# Antibody variants against a methionine–tRNA ligase

The target, methionine–tRNA ligase from the Patescibacteria group (residues unprefixed): MSDTITFADFKKLDFRVGKIIKAENIEDAESLMRLKVDFGELGKRTILSGIKKWYQPKDLKGKNFVFVVNLEPKKMMGEESQGMILAAEDESSENCVLLAPESDIAPGTRVH

The starting antibody Fv (heavy chain H:, light chain L:, each numbered sequentially): VH: EVTLKESGPALVKPTQTLTLTCTFSGFKLNPFIIAIGWIRQPPGKALEWLANIYGHNDKAYNPSLKNRLTISKDTSKNQVVLTMTNMDPVDTATYYCARDGGWPLDVWGQGTMVTVSS VL: DIQMTQSPSSLSASVGDRVTITCLASEDINGWLAWYQQKPGKAPKLLIYAADKLHSGVPSRFSGSGSGTDYTLTISSLQPEDFATYYCQQYNSAHWTFGGGTKVEIK

In silico complex, binder last:
Amino acid sequence: MSDTITFADFKKLDFRVGKIIKAENIEDAESLMRLKVDFGELGKRTILSGIKKWYQPKDLKGKNFVFVVNLEPKKMMGEESQGMILAAEDESSENCVLLAPESDIAPGTRVH
Amino acid sequence: EVTLKESGPALVKPTQTLTLTCTFSGFKLNPFIIAIGWIRQPPGKALEWLANIYGHNDKAYNPSLKNRLTISKDTSKNQVVLTMTNMDPVDTATYYCARDGGWPLDVWGQGTMVTVSS
Amino acid sequence: DIQMTQSPSSLSASVGDRVTITCLASEDINGWLAWYQQKPGKAPKLLIYAADKLHSGVPSRFSGSGSGTDYTLTISSLQPEDFATYYCQQYNSAHWTFGGGTKVEIK
């Protein structure tokens, strides 16, 4: 976190607005939630996030958030995740808030 | 430099509870570090996965050992702890902790040998 | 649990040989497979993940292939430092399993 990166390195990240069209708790998971996310022309993806301590599925459905979409797919608890939702979490983990656009904007819009 | 190190007793008597600590450095459990896992290897035998703990405290256990295993973490100390109850001589093995950084088990500790005998 | 059957259990080879090791899963694991190298007295090292992706710093003579239930690790030209035991591991399910290992011995 303390190291400087170049602008070229920063440009490697593909951040997008995504609309959560479905959110589900995963059985037997303490924190992990399954999100089905619409990225417009990029299509729909399943993305996992360990946010159950701070969010319920109903808090998320139909809302826009910021995601990174060009991570290699990963497996967590036997399920594939095709990106990551961006969140701000304090060091105590008492507060975790998802990052969202300030106002409505089309799903799939690039963030930079 | 990313490192993991296992610590715990080298000798345990049958029926006792084994407690192992994985102390890691050079990284934090964050969204890019999916899990810390425990794997064991009896002398001359294959690797056997025991448990994972994820950065957001979700856990998975080897189902054949689930009733004997508990995994936990202390983020402030960069530690993961494995507890295994009712130890038996067949549990004699080298125990490893390893990081799942999205490439399963991309960094391993050196391992610690645990012998279970009277 | 998903069973991983590795073959052969051991093989003898010379420096420069092409070596192949196979791993058979009891069910479709959709490419969620890793390969590890382990030398005596040392921890395993990751070689290949996602069936065919080379981990950082691993020599290009190592490659992985396969799909479904059948997977292969290939060493295109065996080097002295490659004599080791190799393990496959599936991570398709939440319950990870390893193959039984393949010991690659000199001559």

Every structure and effect on binding here is computed, not measured.

## L:p.Ala94Tyr

Should I expect L:p.Ala94Tyr to leave binding intact, or change it?

Expect a change for the worse. In CDR-L3, L:Ala94 rests against target Met77. Tyrosine keeps that contact and adds a hydrogen bond to Asp28, so contacts alone do not explain the decline.

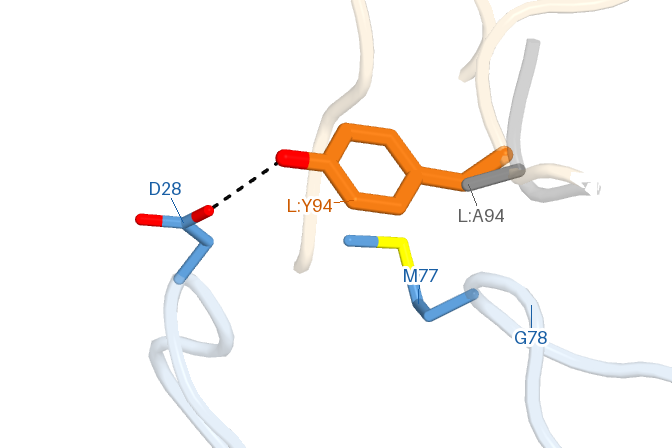
L:p.Ala94Tyr near Asp28 and Met77, with the old side chain gray, the new one orange and target residues blue. Dashes in these pictures mark polar contacts in a single prediction; the discussion ignores those that don't recur across predictions.

## L:p.Trp32Phe

Is the L:p.Trp32Phe mutant a stronger or weaker binder than the running best?

Weaker, by prediction. The CDR-L1 tryptophan lies against Pro73, Lys75 and Glu80, while phenylalanine misses Pro73. The smaller ring probably covers less surface, with no polar group to compensate.

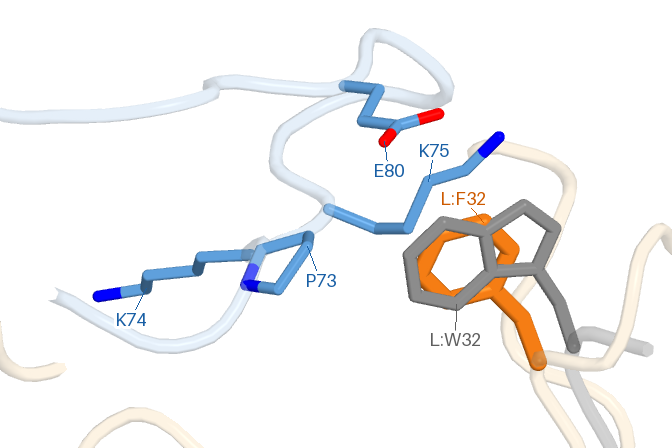
L:p.Trp32Phe beside Pro73, Lys75 and Glu80.

## L:p.Tyr91Glu

What does L:p.Tyr91Glu mean for target engagement?

Weaker engagement is predicted. L:Tyr91 in CDR-L3 presses against Lys75, whereas glutamate only grazes Lys74 and Lys75. A ring along the lysine's hydrocarbon stem seems worth more than an opposite charge nearby.

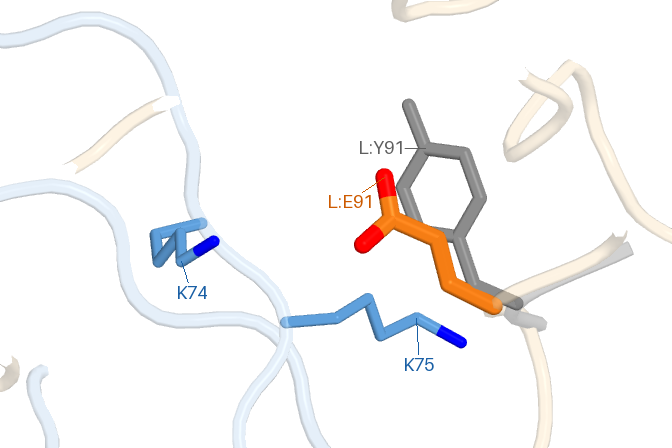
L:p.Tyr91Glu beside Lys74 and Lys75.

## H:p.Asp58Gln

Should I expect H:p.Asp58Gln to alter binding?

Yes, expect it to suffer. H:Asp58 in CDR-H2 hydrogen-bonds to the backbone of Glu30, Ser31 and Leu32. Glutamine trades the Leu32 bond for one to the Ser31 side chain, and H:Tyr54 loses its bond to the Met77 backbone. A short carboxylate may fit this target loop better than a longer, neutral amide.

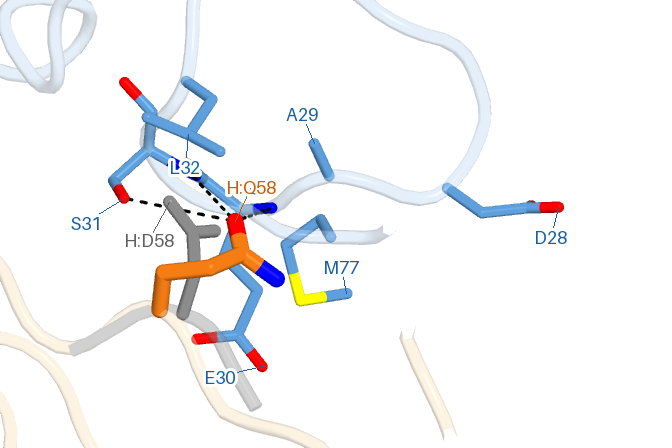
H:p.Asp58Gln with Glu30, Ser31, Leu32 and Met77.

## H:p.Phe32Asp and L:p.Ala94Val

Is the mutant with H:p.Phe32Asp and L:p.Ala94Val stronger or weaker than the running best?

Neither: it is predicted to be about level, and is not kept. In CDR-H1, phenylalanine's contact with Met84 gives way to aspartate's hydrogen bonds with Ser49 and the Gly50 backbone. Valine meets Met77 as alanine does. The polar gains may offset the lost hydrophobic contact.

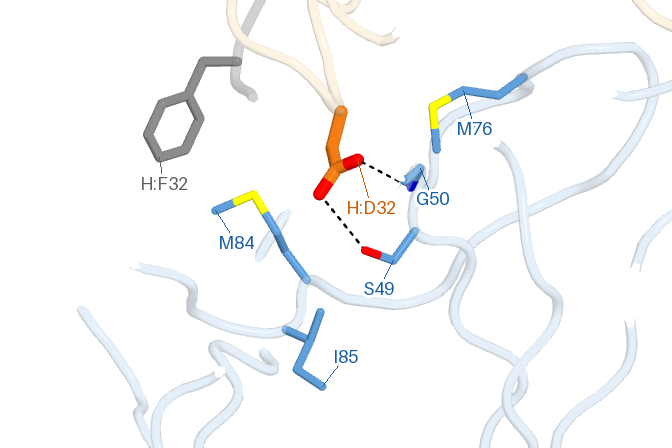
H:p.Phe32Asp near Ser49, Gly50 and Met84, with the old binder overlaid on the new pose.

## H:p.Asp58Glu and H:p.Gly101Thr

What follows for engagement from H:p.Asp58Glu with H:p.Gly101Thr?

It is predicted to weaken. Like glutamine, glutamate exchanges the Leu32 backbone bond for one to Ser31, and H:Tyr54 loses its Met76 contact and Met77 bond. In CDR-H3, threonine only brushes Lys74, as glycine does. Charge alone may not suffice at H:58, though the edits are not separated.

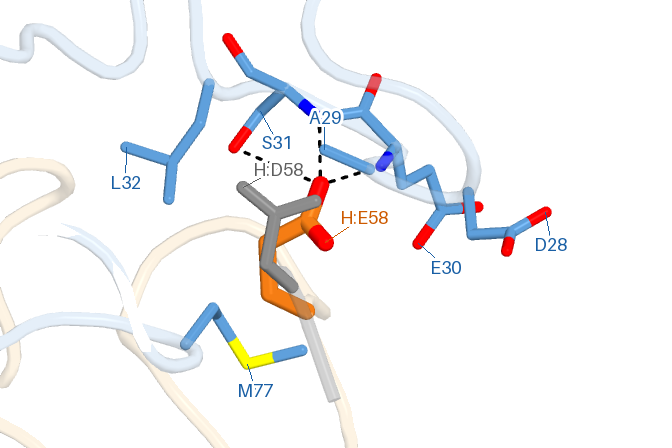
H:p.Asp58Glu with Glu30, Ser31, Leu32 and Met77.

## H:p.Gly102Trp and L:p.Trp32Tyr

Should H:p.Gly102Trp with L:p.Trp32Tyr leave binding intact, or change it?

Predicted binding stays roughly intact, and neither edit is kept. H:Trp102 reaches Leu71, Glu72 and Lys74, where glycine hardly makes contact. L:Tyr32 gives up Pro73 but hydrogen-bonds to Glu80. Meanwhile Glu72 loses its bond to H:Trp103 and its packing with L:Tyr49, so gains and losses plausibly cancel.

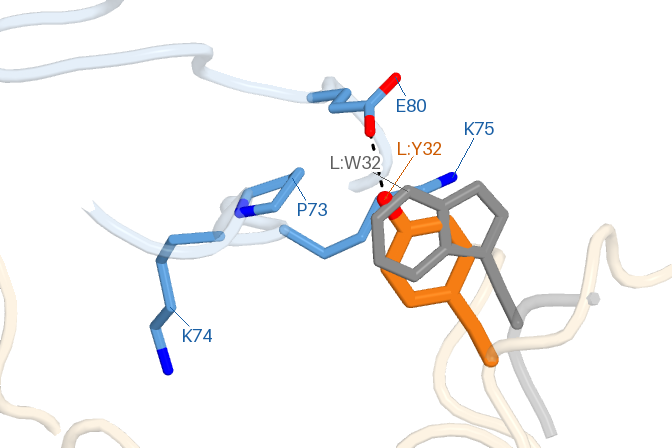
L:p.Trp32Tyr beside Pro73, Lys75 and Glu80.

## H:p.His56Lys and H:p.Lys59Arg

Do H:p.His56Lys and H:p.Lys59Arg make a stronger or weaker binder?

Stronger, by prediction, and this becomes the running best. In CDR-H2, H:His56 touches Gly50 and bonds through its backbone to Ser31. Lysine instead lies against Ser31 and Trp54 and forms a salt bridge with Glu89. H:Arg59 preserves the salt bridge to Glu30.

H:Phe32 also moves from Met84 to Leu32, Leu48 and Gly50. The new charge pair and packing may outweigh the bonds that H:Tyr54 and H:Asp58 lose to the Met77 and Leu32 backbones, but neither edit can take sole credit.

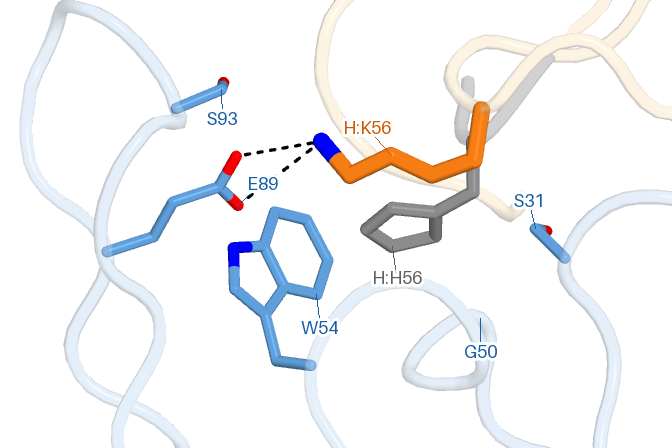
H:p.His56Lys among Ser31, Gly50, Trp54 and Glu89.

## H:p.Asp58Met

What is the consequence of H:p.Asp58Met for engagement?

Far weaker engagement is predicted. Methionine still touches Ser31 and Leu32 but makes none of aspartate's hydrogen bonds to Glu30 and Ser31. H:Phe32 also comes away from Leu32, Leu48 and Met76, suggesting that this polar anchor positions the neighboring loop too.

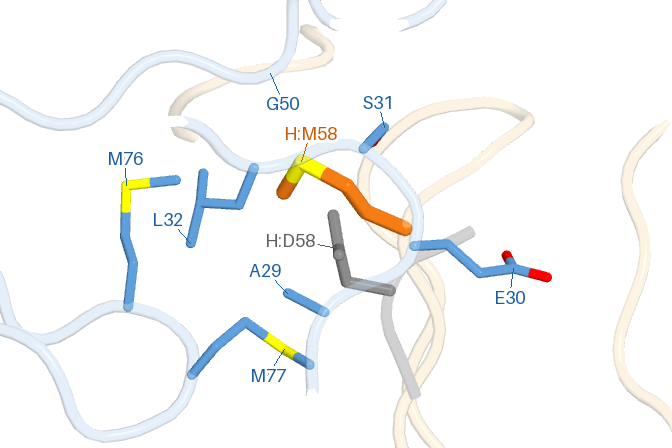
H:p.Asp58Met with Glu30, Ser31, Leu32 and Met77.

## L:p.Asn92His

Should I expect L:p.Asn92His to change binding?

Yes, expect it to worsen. At this CDR-L3 position, both residues hydrogen-bond to Lys75 through backbone and side chain, so the contacts leave the result unexplained.

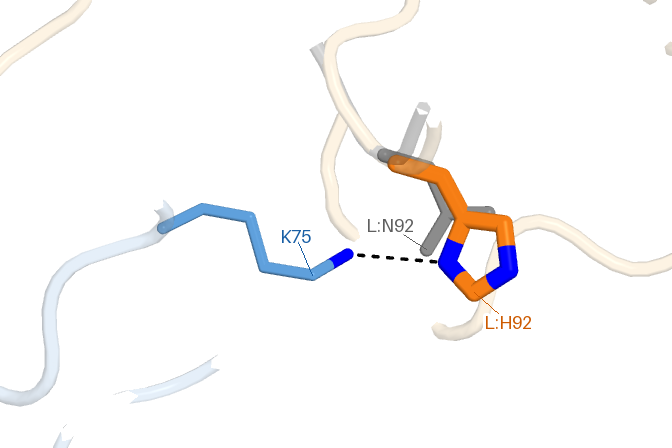
L:p.Asn92His beside Lys75.

## H:p.Tyr54Arg

Is the H:p.Tyr54Arg mutant stronger or weaker than the running best?

Neither: it is modelled as about on par and is set aside. Arginine keeps the CDR-H2 tyrosine's contact with Met76 but not Met77, which H:Ala60 also leaves. New hydrogen bonds from H:Asn30 to Glu89 and Ser93 may compensate.

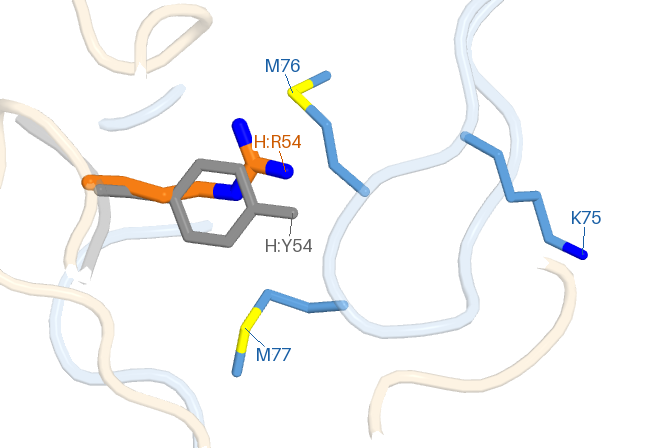
H:p.Tyr54Arg beside Met76 and Met77.

## H:p.Trp103Thr

What does H:p.Trp103Thr do to engagement?

It is predicted to strengthen it, and the edit is carried forward. By now the CDR-H3 tryptophan only skims Glu72 and Lys74, and threonine just skims Lys74. H:Phe32 regains Met84, while H:Ile33 loses its packing with Met76 and H:Asp58 with Glu30. Removing an underused bulky ring may let the loops settle better.

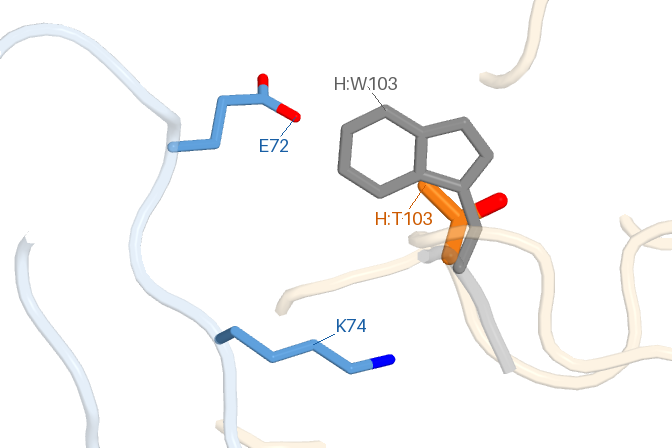
H:p.Trp103Thr near Glu72 and Lys74.

## H:p.Pro31His and H:p.Pro104Met

Should I expect H:p.Pro31His with H:p.Pro104Met to leave binding intact, or change it?

Expect a change for the better, so both edits stay. Neither proline has a lasting target contact. Histidine in CDR-H1 now meets Met84, while methionine in CDR-H3 still has no steady partner. H:Ile33 gains Lys74 and L:Lys53 gains Glu72. Replacing rigid prolines may let the loops adjust, though each edit's share is unknown.

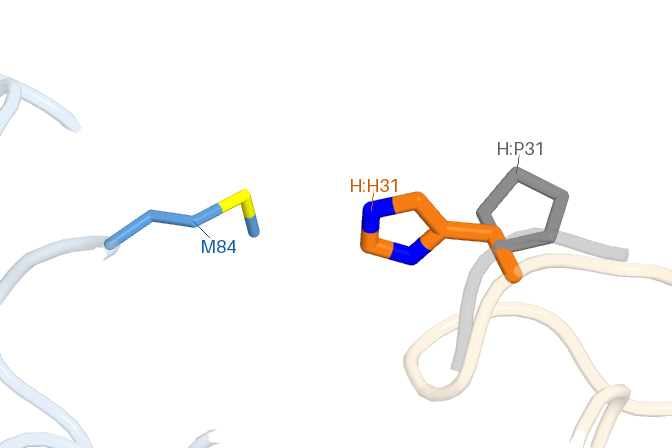
H:p.Pro31His beside Met84.

## H:p.Gly102Trp and L:p.Asn92Asp

Do H:p.Gly102Trp and L:p.Asn92Asp give a stronger or weaker binder?

Neither, by prediction, so the running best stands. Where glycine only grazes Lys74, tryptophan contacts Leu71, Lys74 and Met84, and its backbone bonds to Lys74. Aspartate turns a hydrogen bond with Lys75 into a salt bridge. Contacts lost between H:Asp58 and Met77 and between L:Lys53 and Glu72 may offset these gains.

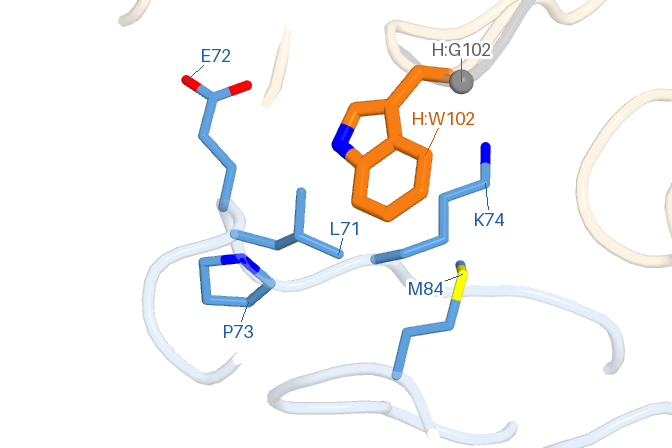
H:p.Gly102Trp among Leu71, Lys74 and Met84.

## H:p.Arg59Lys and L:p.Asn92Asp

How do H:p.Arg59Lys and L:p.Asn92Asp affect engagement?

Little change is predicted, and neither is adopted. Lysine keeps arginine's salt bridge to Glu30, aspartate again pairs with Lys75, and H:Asn57 gains a hydrogen bond to Glu30. Either positive residue seems to serve at H:59, and either small polar one at L:92.

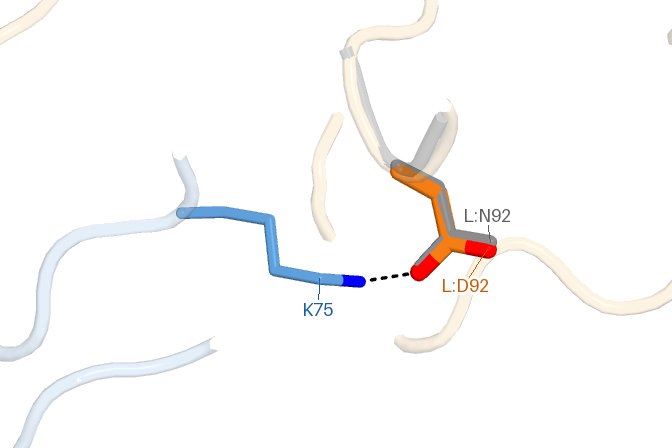
L:p.Asn92Asp beside Lys75.

## H:p.Phe32Ile and H:p.Asp58Ser

Should I expect H:p.Phe32Ile with H:p.Asp58Ser to alter binding?

Yes, expect it to be much worse. Isoleucine keeps phenylalanine's contacts except Met84. Serine still bonds to Ser31 but loses the Glu30 backbone bond and the packing against Ser31 and Leu32. H:Lys56 shifts from Trp54 toward Gly50. A loosened anchor would fit the other H:58 mutants, although isoleucine may contribute.

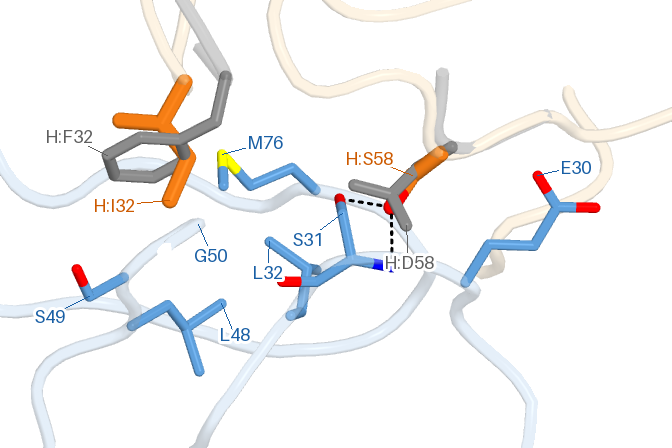
H:p.Phe32Ile and H:p.Asp58Ser with Glu30, Ser31, Leu32, Leu48 and Met76.

## H:p.Lys56His and H:p.Gly102Trp

Is the mutant with H:p.Lys56His and H:p.Gly102Trp stronger or weaker than the running best?

Neither: predicted binding is similar, and it is not kept. Histidine stays against Trp54, replaces the Glu89 salt bridge with a hydrogen bond and bonds to the Gly50 backbone. Tryptophan again reaches Leu71, Lys74 and Met84. H:Asp58 loses Leu32 and Met77, and L:Lys53 loses Glu72, perhaps evening the balance.

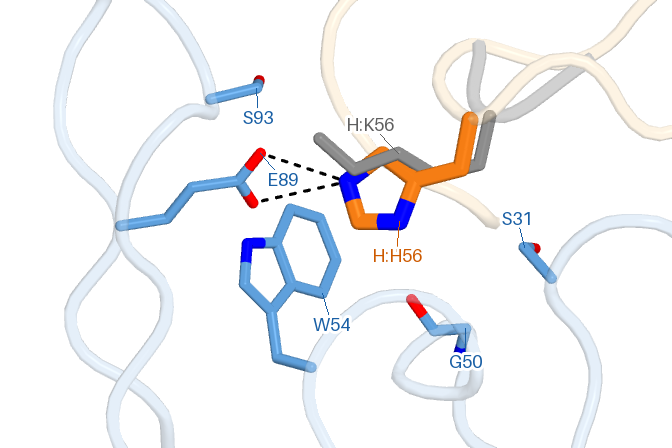
H:p.Lys56His among Gly50, Trp54 and Glu89.

## What does this target want from a binder?

The overall best carries H:p.Pro31His, H:p.His56Lys, H:p.Lys59Arg, H:p.Trp103Thr and H:p.Pro104Met. It is predicted to bind far better than the start, with a confidently modelled interface.

Its sequence: VH: EVTLKESGPALVKPTQTLTLTCTFSGFKLNHFIIAIGWIRQPPGKALEWLANIYGKNDRAYNPSLKNRLTISKDTSKNQVVLTMTNMDPVDTATYYCARDGGTMLDVWGQGTMVTVSS VL: DIQMTQSPSSLSASVGDRVTITCLASEDINGWLAWYQQKPGKAPKLLIYAADKLHSGVPSRFSGSGSGTDYTLTISSLQPEDFATYYCQQYNSAHWTFGGGTKVEIK

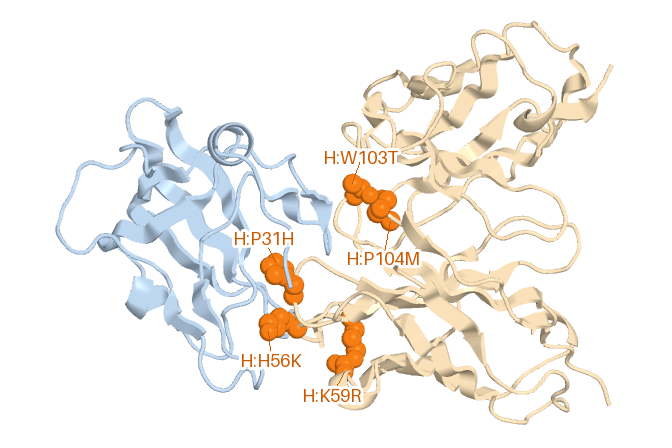
The whole final complex, with the target pale blue, the binder pale orange and side chains that differ from the start as orange spheres.

The predictions most clearly favor aspartate at H:58, hydrogen-bonded to the backbone of Glu30 and Ser31. Nearby, they favor a positive residue at H:59 for Glu30 and a partner for Glu89 at H:56, either lysine or possibly histidine. H:Phe32 covers the largely hydrophobic patch around Leu32, Leu48, Met76 and Met84, with H:His31 at Met84 and H:Tyr54 at Met76 and Met77.

Along the target's Glu72 to Glu80 stretch, the favored design pairs H:Asp100 with Lys74 and sets L:Tyr49 against Glu72. It surrounds Lys75 with the rings of L:Trp32 and L:Tyr91 and a small polar residue at L:92. At H:103, threonine is preferred to tryptophan.

The predictions argue against replacing H:Asp58, and against phenylalanine at L:32, glutamate at L:91, histidine at L:92 and tyrosine at L:94. Extra contacts alone are a poor guide: every mutant with H:Trp102 gains some, loses others and shows no clear predicted benefit.